# Designing a minibinder against an iron-sulfur cluster assembly protein

The chemical problem at this site was to cover exposed aromatic rings while accommodating the charges around them. Tyrosine and phenylalanine side chains lay among lysine, arginine and glutamate, on a surface of helices and loops. Burying a ring is generally favorable, but burying a charge without a partner is costly.

The target was an iron-sulfur cluster assembly protein from Fervidibacillus, possibly a single domain of it, and the binder was a helical protein of 82 residues. Nothing was tested at the bench: all structures and effects on binding came from computation.

Target sequence: MKIIERCYEELKYVFDPELAVNIVDLGLIDHIDLTDDHSVTVTMNVLEHTKKDDIACLVKGVKYALRFVDGIEKVKVNIVSNPSWTPERMNEQMKKQLIG

Starting binder: NKRRISDGEAARIAARLKEISERGLSYKESQAEVTRLIEGARLDDASIINVIQQAKANGVSKMVVHHVVALLPESAVDALNQ

Folding the sequences together gives this model.
């Protein structure tokens, strides 16, 4: 399994604190870059009303989760607001559960 | 202030985290229970890390482990990721 694919698998254990849904299924992950052989940068959104303390907890969760992917020594997290998150970024199963 | 605990004490706290993970609590309920347990124990960062390792070994759910990680300062998490 490629390093990036393993990153997405581990990020399924990081949850949005308000919805209690993992950040991958919510579509918060914009992309993941390998910036050299051992460094990863995660570029992600947060939901509109996420508080600063919750954003900090998400960042720590991402850094911790990716600690366990072999070949990664450094993790950076960039929080972005452009493009903004929309419900269409969720997979279809999760969208049905949250929106109905 | 905050204290350094033995491996045996860390294992006992990890067992309490296992009990929390098995109760089927909501995200917010488990967050509150974990926060109360860990902050009430008044652990230094190294002790919290020991608890995390014991909790992982003990099969504590990843959600509950992440609640414990949220209580570490970012510098401690950064040091793990180097």
């Amino acid at each position: 399994m490629k390093i990036i694919e393993r990153c997405y698998e581990e990020l399924k254990y990081v949850f949005d604190p308000e919805l209690a849904v993992n950040i991958v299924d919510l579509g918060l992950i914009d992309h993941i870059d390998l910036t050299d052989d051992h460094s990863v940068t995660v570029t992600m959104n947060v939901l509109e009303h996420t508080k600063k303390d919750d954003i900090a907890c998400l960042v720590k969760g991402v850094k911790y989760a990716l600690r366990f992917v072999d070949g990664i020594e450094k993790v950076k997290v960039n929080i972005v607001s452009n493009p903004s998150w929309t419900p269409e970024r969720m997979n279809e199963q999760m969208k049905k559960q949250l929106i109905g | 202030n905050k204290r350094r605990i033995s491996d045996g004490e860390a294992a006992r706290i990890a067992a309490r985290l296992k009990e929390i993970s098995e109760r089927g609590l909501s995200y917010k309920e488990s967050q509150a229970e974990v926060t109360r347990l860990i902050e009430g124990a008044r652990l230094d960062d190294a002790s919290i890390i020991n608890v995390i390792q014991q909790a992982k070994a003990n099969g504590v759910s990843k959600m509950v482990v992440h609640h414990v990680v949220a209580l570490l300062p970012e510098s401690a998490v950064d040091a793990l990721n180097q």

At the outset, the binder's fourth helix lay against the target's Tyr13, Lys60 and Tyr64. Its second helix reached a target loop bearing Phe15, Pro17 and Ala20, its third met Tyr64 and Phe68, and its tail met Lys63 and Arg67. Each candidate was built from, and compared with, the best design so far, called the parent.

## Candidate 1: glutamate in place of Gln53, isoleucine in place of Leu72

With these two changes, the binder was predicted to bind more tightly. Its residue 53, in the third helix, had no steady target contact before or after. Its loop residue 72 kept a backbone hydrogen bond to the target's Lys60. Elsewhere, the binder's Val69 gained contact with Lys60, while its Tyr27 left the target's Pro17. These small differences did not explain the gain or show which change caused it. Both were carried forward.

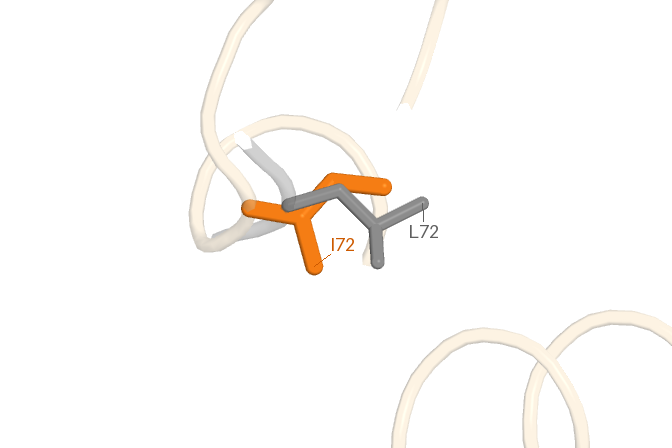
Isoleucine in place of the binder's Leu72, with the old side chain gray and the new one orange; target residues, blue in these close-ups, were too distant to draw here. The close-ups each come from a single predicted structure, whose polar contacts are dashed; only those that persist from model to model count as bonds in the text.

## Candidate 2: leucine in place of Tyr27, arginine in place of Gln82

The modelled interface deteriorated sharply. Leu27 still rested on the target's Phe15 and Ala20, and the terminal Arg82 only grazed the target's Arg67, where glutamine had made no steady contact. The binder's Ile52 also lost the target's Tyr64. Removing a ring or adding positive charge near an arginine could each have hurt, but the two were not separated.

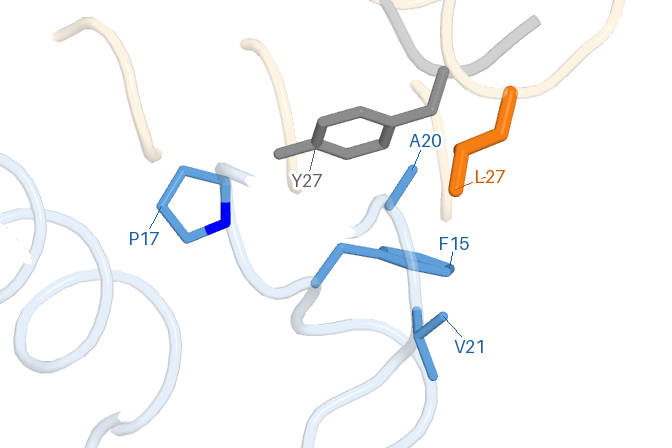
Leucine in place of the binder's Tyr27, with the target's Phe15, Pro17, Ala20 and Val21.

## Candidate 3: isoleucine in place of Leu71

This candidate was predicted to bind more weakly. Either side chain, in the fourth helix, merely brushed the target's Lys60. However, the binder's Ile52 and His66 lost the target's Tyr64, and its Glu74 lost a salt bridge to the target's Lys63. Isoleucine branches close to the backbone, which may have disturbed the binder's own packing.

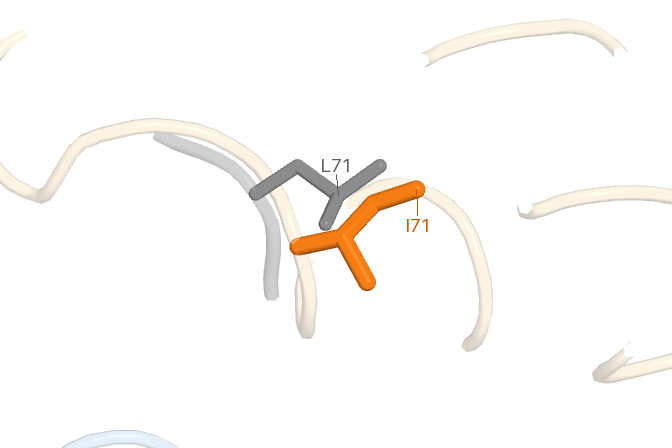
Isoleucine in place of the binder's Leu71, with no target residue near enough to draw.

## Candidate 4: glutamate in place of Tyr27, arginine in place of Lys62

Predicted binding was far weaker, and the binder could not be placed with confidence. In the parent, Tyr27 had covered the target's Phe15 and Ala20, while Lys62 had paired with the target's Glu10 and leaned on Tyr13. A carboxylate would suit that nonpolar patch poorly, and arginine has a bulkier tip than lysine, but neither change could be blamed alone.

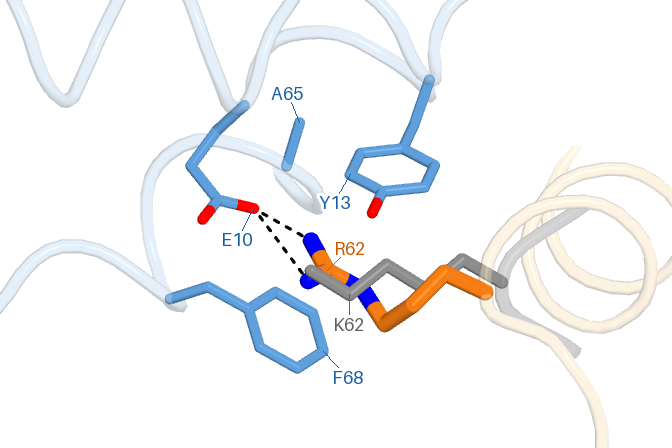
Arginine in place of the binder's Lys62, with the target's Glu10, Tyr13, Ala65 and Phe68.

## Candidate 5: phenylalanine in place of Tyr27, lysine in place of Asp78

A large deterioration of the modelled interface followed. Phe27 kept the contacts with the target's Phe15 and Ala20. In the fifth helix, Asp78 had formed a salt bridge with the target's Lys63, whereas Lys78 only skimmed the target's Arg67. Reversing a charge beside these basic residues was a plausible cause, though this pair did not isolate it.

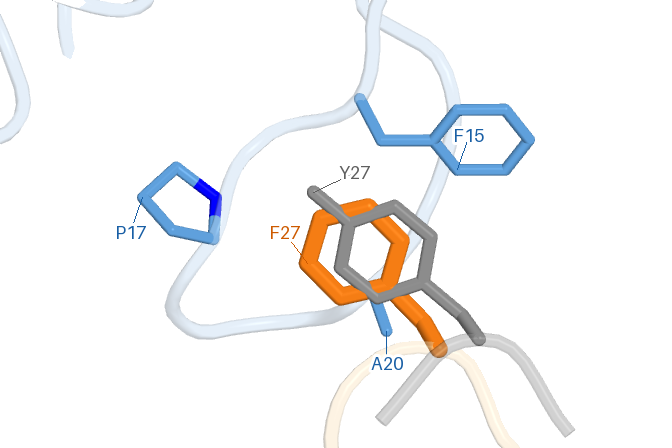
Phenylalanine in place of the binder's Tyr27, with the target's Phe15, Pro17 and Ala20.

## Candidate 6: glutamine in place of Lys62

The binder was predicted to bind more weakly with glutamine here. The neutral side chain gave up the salt bridge to the target's Glu10 and lay against Lys12, Tyr13 and Phe15. The binder's Lys56 took over Glu10, but its Tyr27 lost the target's Phe15 and its Val65 lost Tyr64. The rearrangement apparently failed to repay what was lost.

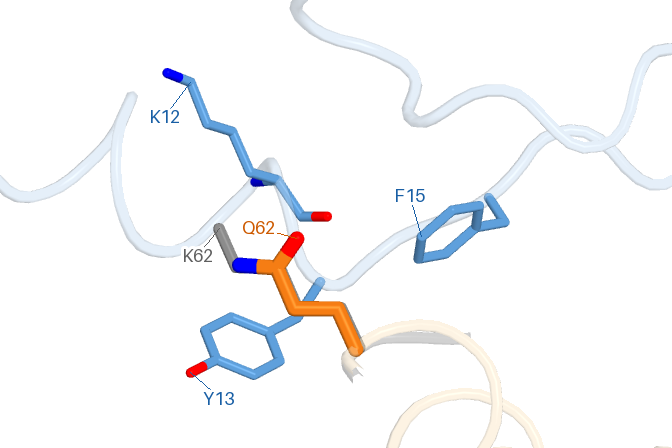
Glutamine in place of the binder's Lys62, with the old binder laid onto the new pose and the target's Lys12, Tyr13 and Phe15.

## Candidate 7: lysine in place of Arg23

Predicted binding was essentially unchanged. This first-helix position had no steady target contact with either residue, and the change preserved its positive charge. The parent was retained.

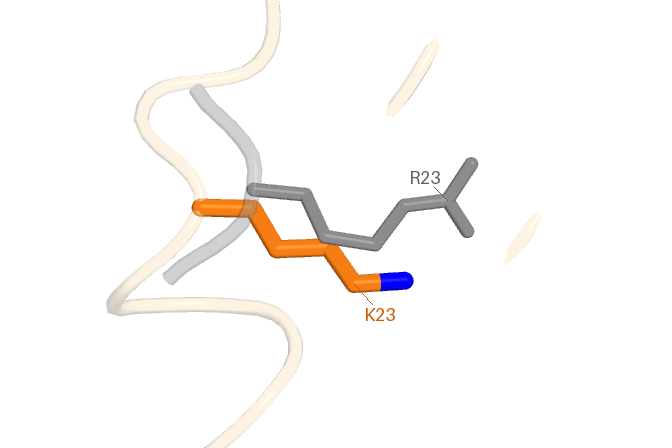
Lysine in place of the binder's Arg23, with no target residue close enough to show.

## Candidate 8: proline in place of Lys28

The modelled interface deteriorated. Lys28, in the second helix, had lightly touched the target's Pro17 and Glu18, and proline made no steady contact. Losing a positive charge near Glu18 may have mattered, as may proline's restriction of the backbone.

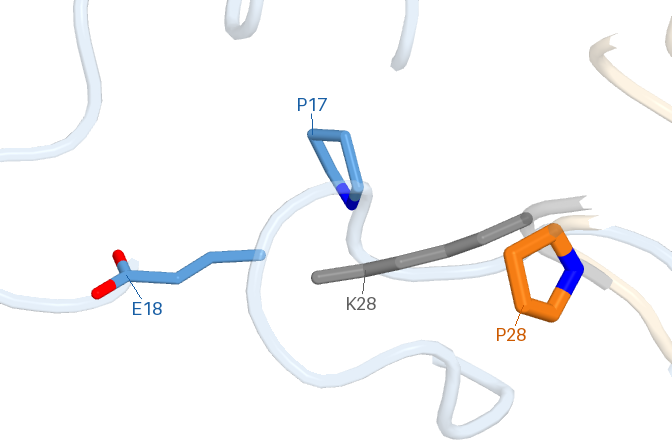
Proline in place of the binder's Lys28, with the target's Pro17 and Glu18.

## Candidate 9: alanine in place of Val77

Weaker binding was predicted. From the fifth helix, valine had reached both Lys60 and Tyr64 of the target, while alanine reached only Lys60. A lone methyl group was probably too short to help cover the tyrosine ring.

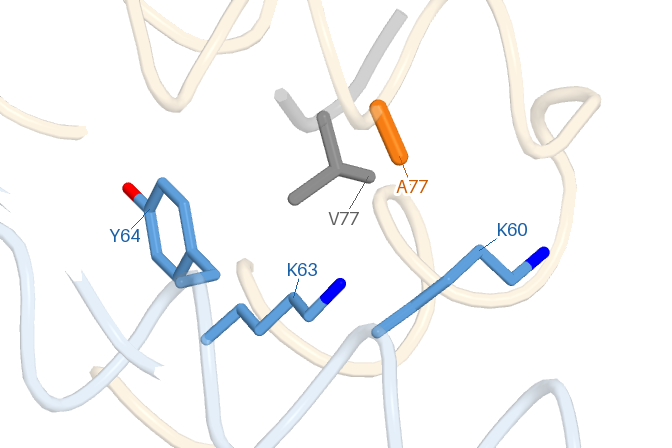
Alanine in place of the binder's Val77, with the target's Lys60, Lys63 and Tyr64.

## Candidate 10: phenylalanine in place of His66

This candidate was predicted to bind much more tightly. Histidine, midway along the fourth helix, had contacted the target's Tyr13, Gly61, Tyr64 and Ala65. Phenylalanine kept Tyr13 and otherwise lay against Val14 and Phe15. A nonpolar ring plausibly suited these neighbors better than imidazole, whose nitrogens need hydrogen-bond partners when buried.

The binder's Lys56 also left the like-charged Arg67 of the target, forming a salt bridge with Glu10 and lying along Tyr13. Similar contacts had appeared with Gln62, so they alone could not explain the gain. Phe66 was carried forward.

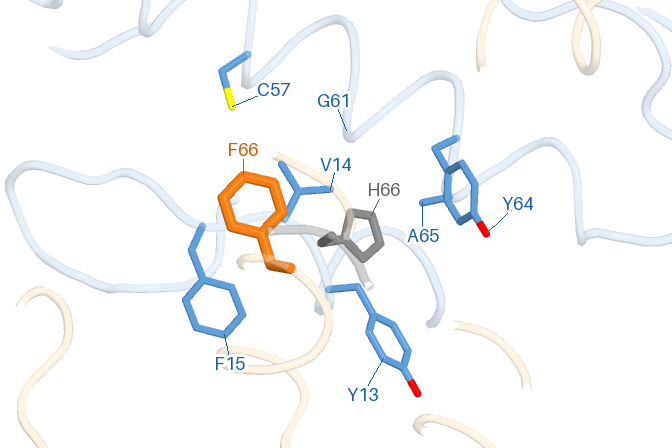
Phenylalanine in place of the binder's His66, with the target's Tyr13, Val14, Phe15, Cys57, Gly61, Tyr64 and Ala65.

## Candidate 11: phenylalanine in place of Ala70

The modelled interface deteriorated severely, and no reliable docking arrangement emerged. Ala70, in the fourth helix, had made a backbone hydrogen bond to the target's Lys60. A large, rigid ring may have been hard to accommodate so near the target's helix.

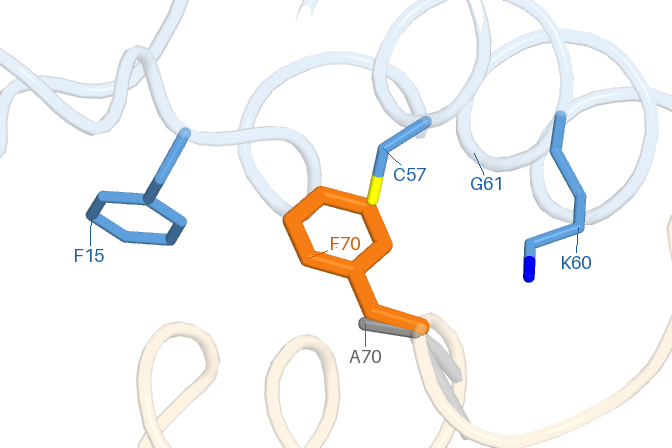
Phenylalanine in place of the binder's Ala70, laid onto the earlier design's pose, with the target's Phe15, Cys57, Lys60 and Gly61.

## Candidate 12: phenylalanine in place of Tyr27

Made alone, this change left predicted binding about the same. The ring kept the target's Pro17 and Ala20 and added Phe15, so the hydroxyl appeared dispensable. That pointed toward Lys78 as the problem in candidate 5, although the parent had since changed. Tyr27 stayed.

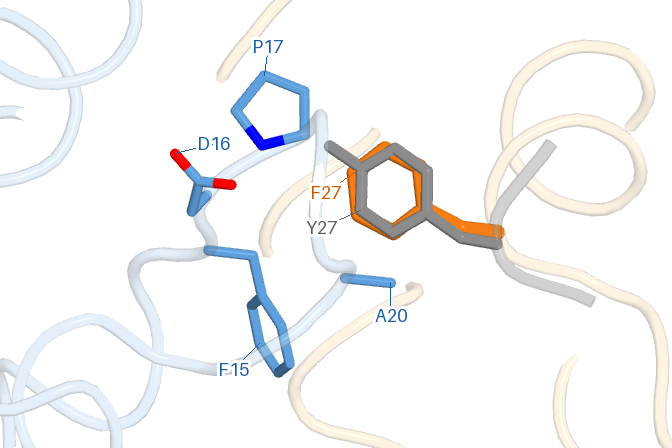
Phenylalanine in place of the binder's Tyr27, with the target's Phe15, Asp16, Pro17 and Ala20.

## Candidate 13: glutamine in place of Met63

Much weaker binding was predicted. Methionine, in the fourth helix, had rested on the target's Phe15, which glutamine scarcely reached. The binder's Lys56 lost the target's Glu10 and Tyr13, and its Lys62 returned to Glu10. A polar amide was probably a poor substitute for a thioether against that ring.

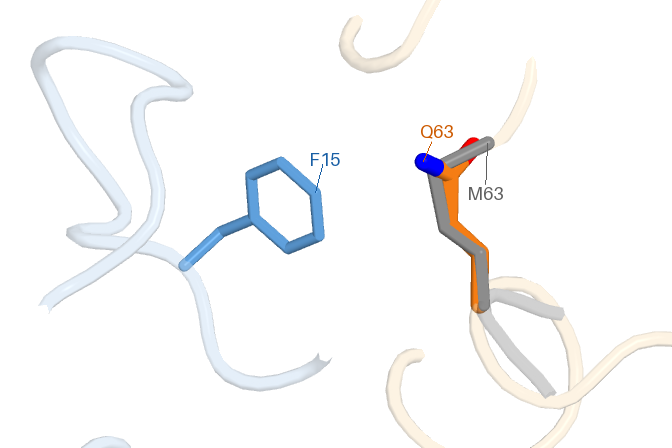
Glutamine in place of the binder's Met63, with the old binder laid onto the new pose and the target's Phe15.

## Candidate 14: tryptophan in place of Met63

Here the modelled interface deteriorated greatly. Tryptophan maintained contact with the target's Phe15, yet the binder's Lys56 again left Glu10 and Tyr13, this time for the target's Phe68. Touching Phe15 was evidently insufficient, and the bulky indole may have altered how the helix sat.

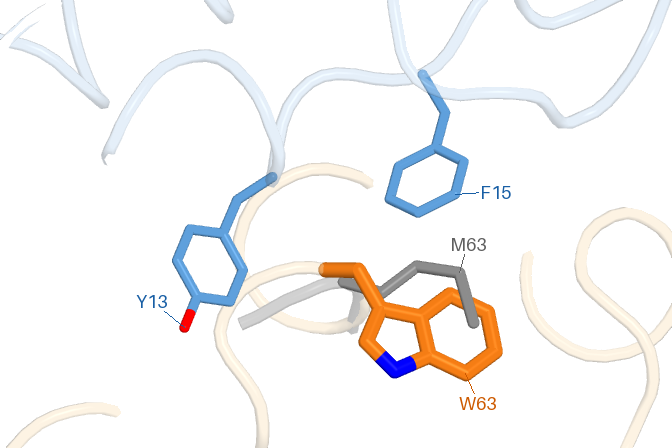
Tryptophan in place of the binder's Met63, with the old binder laid onto the new pose and the target's Tyr13 and Phe15.

## Candidate 15: phenylalanine in place of Met63

The binder was again predicted to bind far more weakly. The smaller ring also touched the target's Phe15 and brought the same rearrangement as tryptophan. Together, the replacements suggested that this position needed a side chain both nonpolar and flexible, as methionine is.

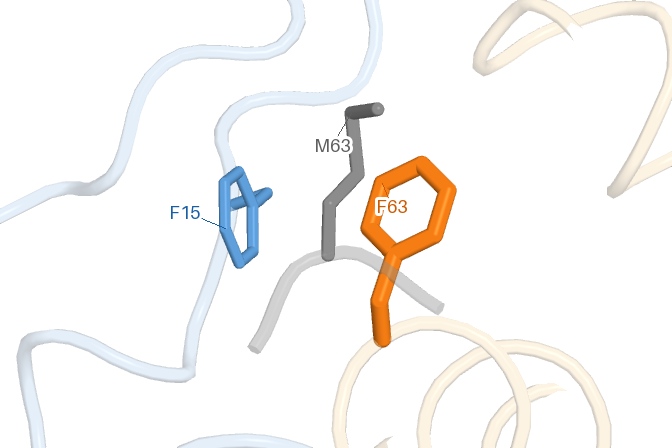
Phenylalanine in place of the binder's Met63, with the target's Phe15.

## Candidate 16: leucine in place of Ala70

The modelled interface improved. Leucine kept the backbone hydrogen bond to the target's Lys60 and added packing against it, a reasonable match for lysine's hydrocarbon stem. The binder's Phe66 gained the target's Gly61, its Ile52 moved from Tyr64 to Phe68, and its Val77 exchanged contact with Lys60 for a backbone hydrogen bond to Arg67. Its Ile72 lost the bond to Lys60. Leucine apparently filled space that alanine left open and phenylalanine fitted badly. It was carried forward.

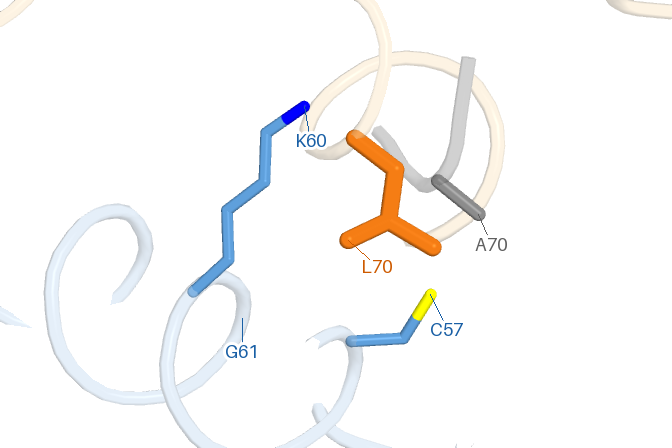
Leucine in place of the binder's Ala70, with the target's Cys57, Lys60 and Gly61.

## Candidate 17: serine in place of Lys56

Predicted binding weakened substantially. From the third helix, lysine had paired with the target's Glu10 and lain along Tyr13. Serine, short and uncharged, did neither, and hydrogen-bonded to the target's Tyr64 as the binder shifted. The binder's Lys62 took up Glu10 but left Lys12 and Phe15. Lysine's reach and charge both seemed to help hold the parent's arrangement.

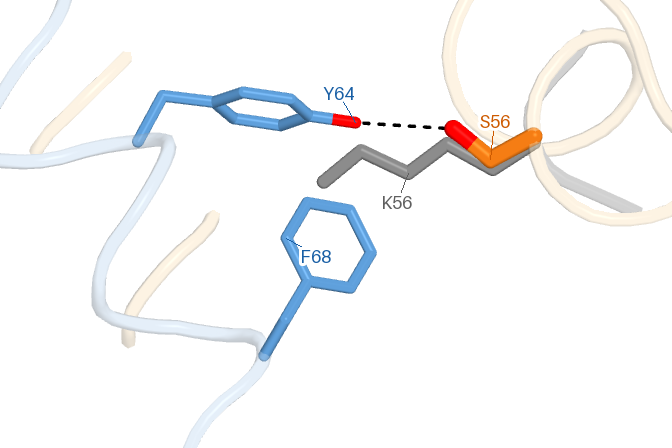
Serine in place of the binder's Lys56, with the old binder laid onto the new pose and the target's Tyr64 and Phe68.

## Candidate 18: phenylalanine in place of Leu70, histidine in place of Val77

This pair was predicted to bind much more weakly. Phe70 touched the target's Cys57 and Lys60 but lost the backbone hydrogen bond. His77 met the target's Lys63 and Tyr64, giving up valine's packing and backbone bond with Arg67. The binder's Leu80 also lost the target's Phe68. The result echoed the earlier trouble with Phe70, but histidine could have contributed.

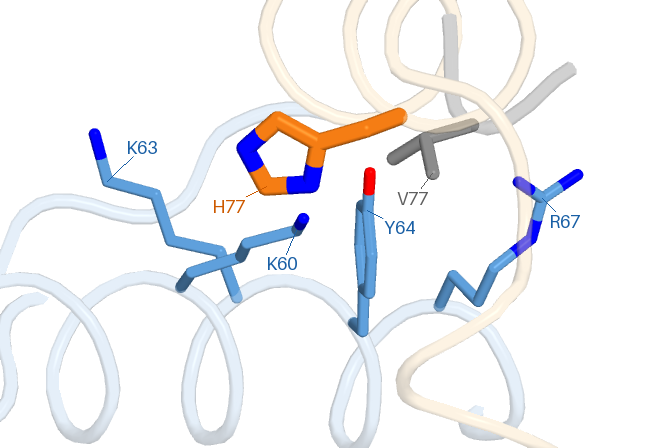
Histidine in place of the binder's Val77, with the target's Lys60, Lys63, Tyr64 and Arg67.

## Candidate 19: glutamine in place of Phe66

The modelled interface deteriorated markedly. Glutamine still touched the target's Tyr13, Val14 and Phe15, and even hydrogen-bonded to the backbone of Phe15, but it lost Gly61. An amide must shed water to form such a bond, so it probably could not repay the loss of a buried nonpolar ring.

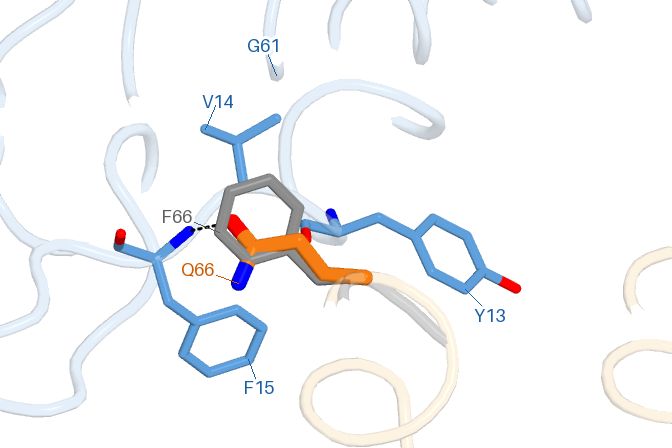
Glutamine in place of the binder's Phe66, with the target's Tyr13, Val14, Phe15 and Gly61.

## The resulting design

Candidate 16 was the best overall, carrying Glu53, Phe66, Leu70 and Ile72. It was predicted to bind far more tightly than the starting binder, and its interface was modelled with confidence.

Final binder: NKRRISDGEAARIAARLKEISERGLSYKESQAEVTRLIEGARLDDASIINVIEQAKANGVSKMVVFHVVLLIPESAVDALNQ

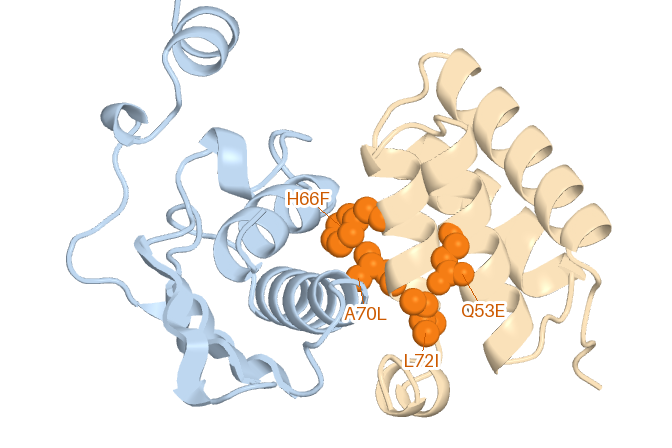
The final complex, with the target pale blue, the binder pale orange and side chains that differ from the start as orange spheres.

## What this target wanted from a binder

The predictions favored a nonpolar center on the binder's fourth helix: phenylalanine at 66 against the target's Tyr13, Val14 and Phe15, flexible methionine at 63 against Phe15, and leucine at 70 against Lys60. Around it, they favored lysine at binder position 56 to reach the target's Glu10 and Tyr13, and lysine over glutamine at 62. Either tyrosine or phenylalanine served at 27, beside the target's Pro17 and Ala20.

On the other flank, the binder's Val77 helped cover the target's Tyr64. Its Ile49, Ile52, Ile72 and Leu80 met Phe68, and its tail hydrogen-bonded to Arg67, although these contacts were mostly untested individually.

The predictions argued against polar residues at binder positions 63 and 66, aromatic rings at 63 and 70, short side chains at 56 and 77, isoleucine at 71 and proline at 28. Less certainly, because it was only tried alongside other changes, they disfavored added positive charge near the target's Arg67.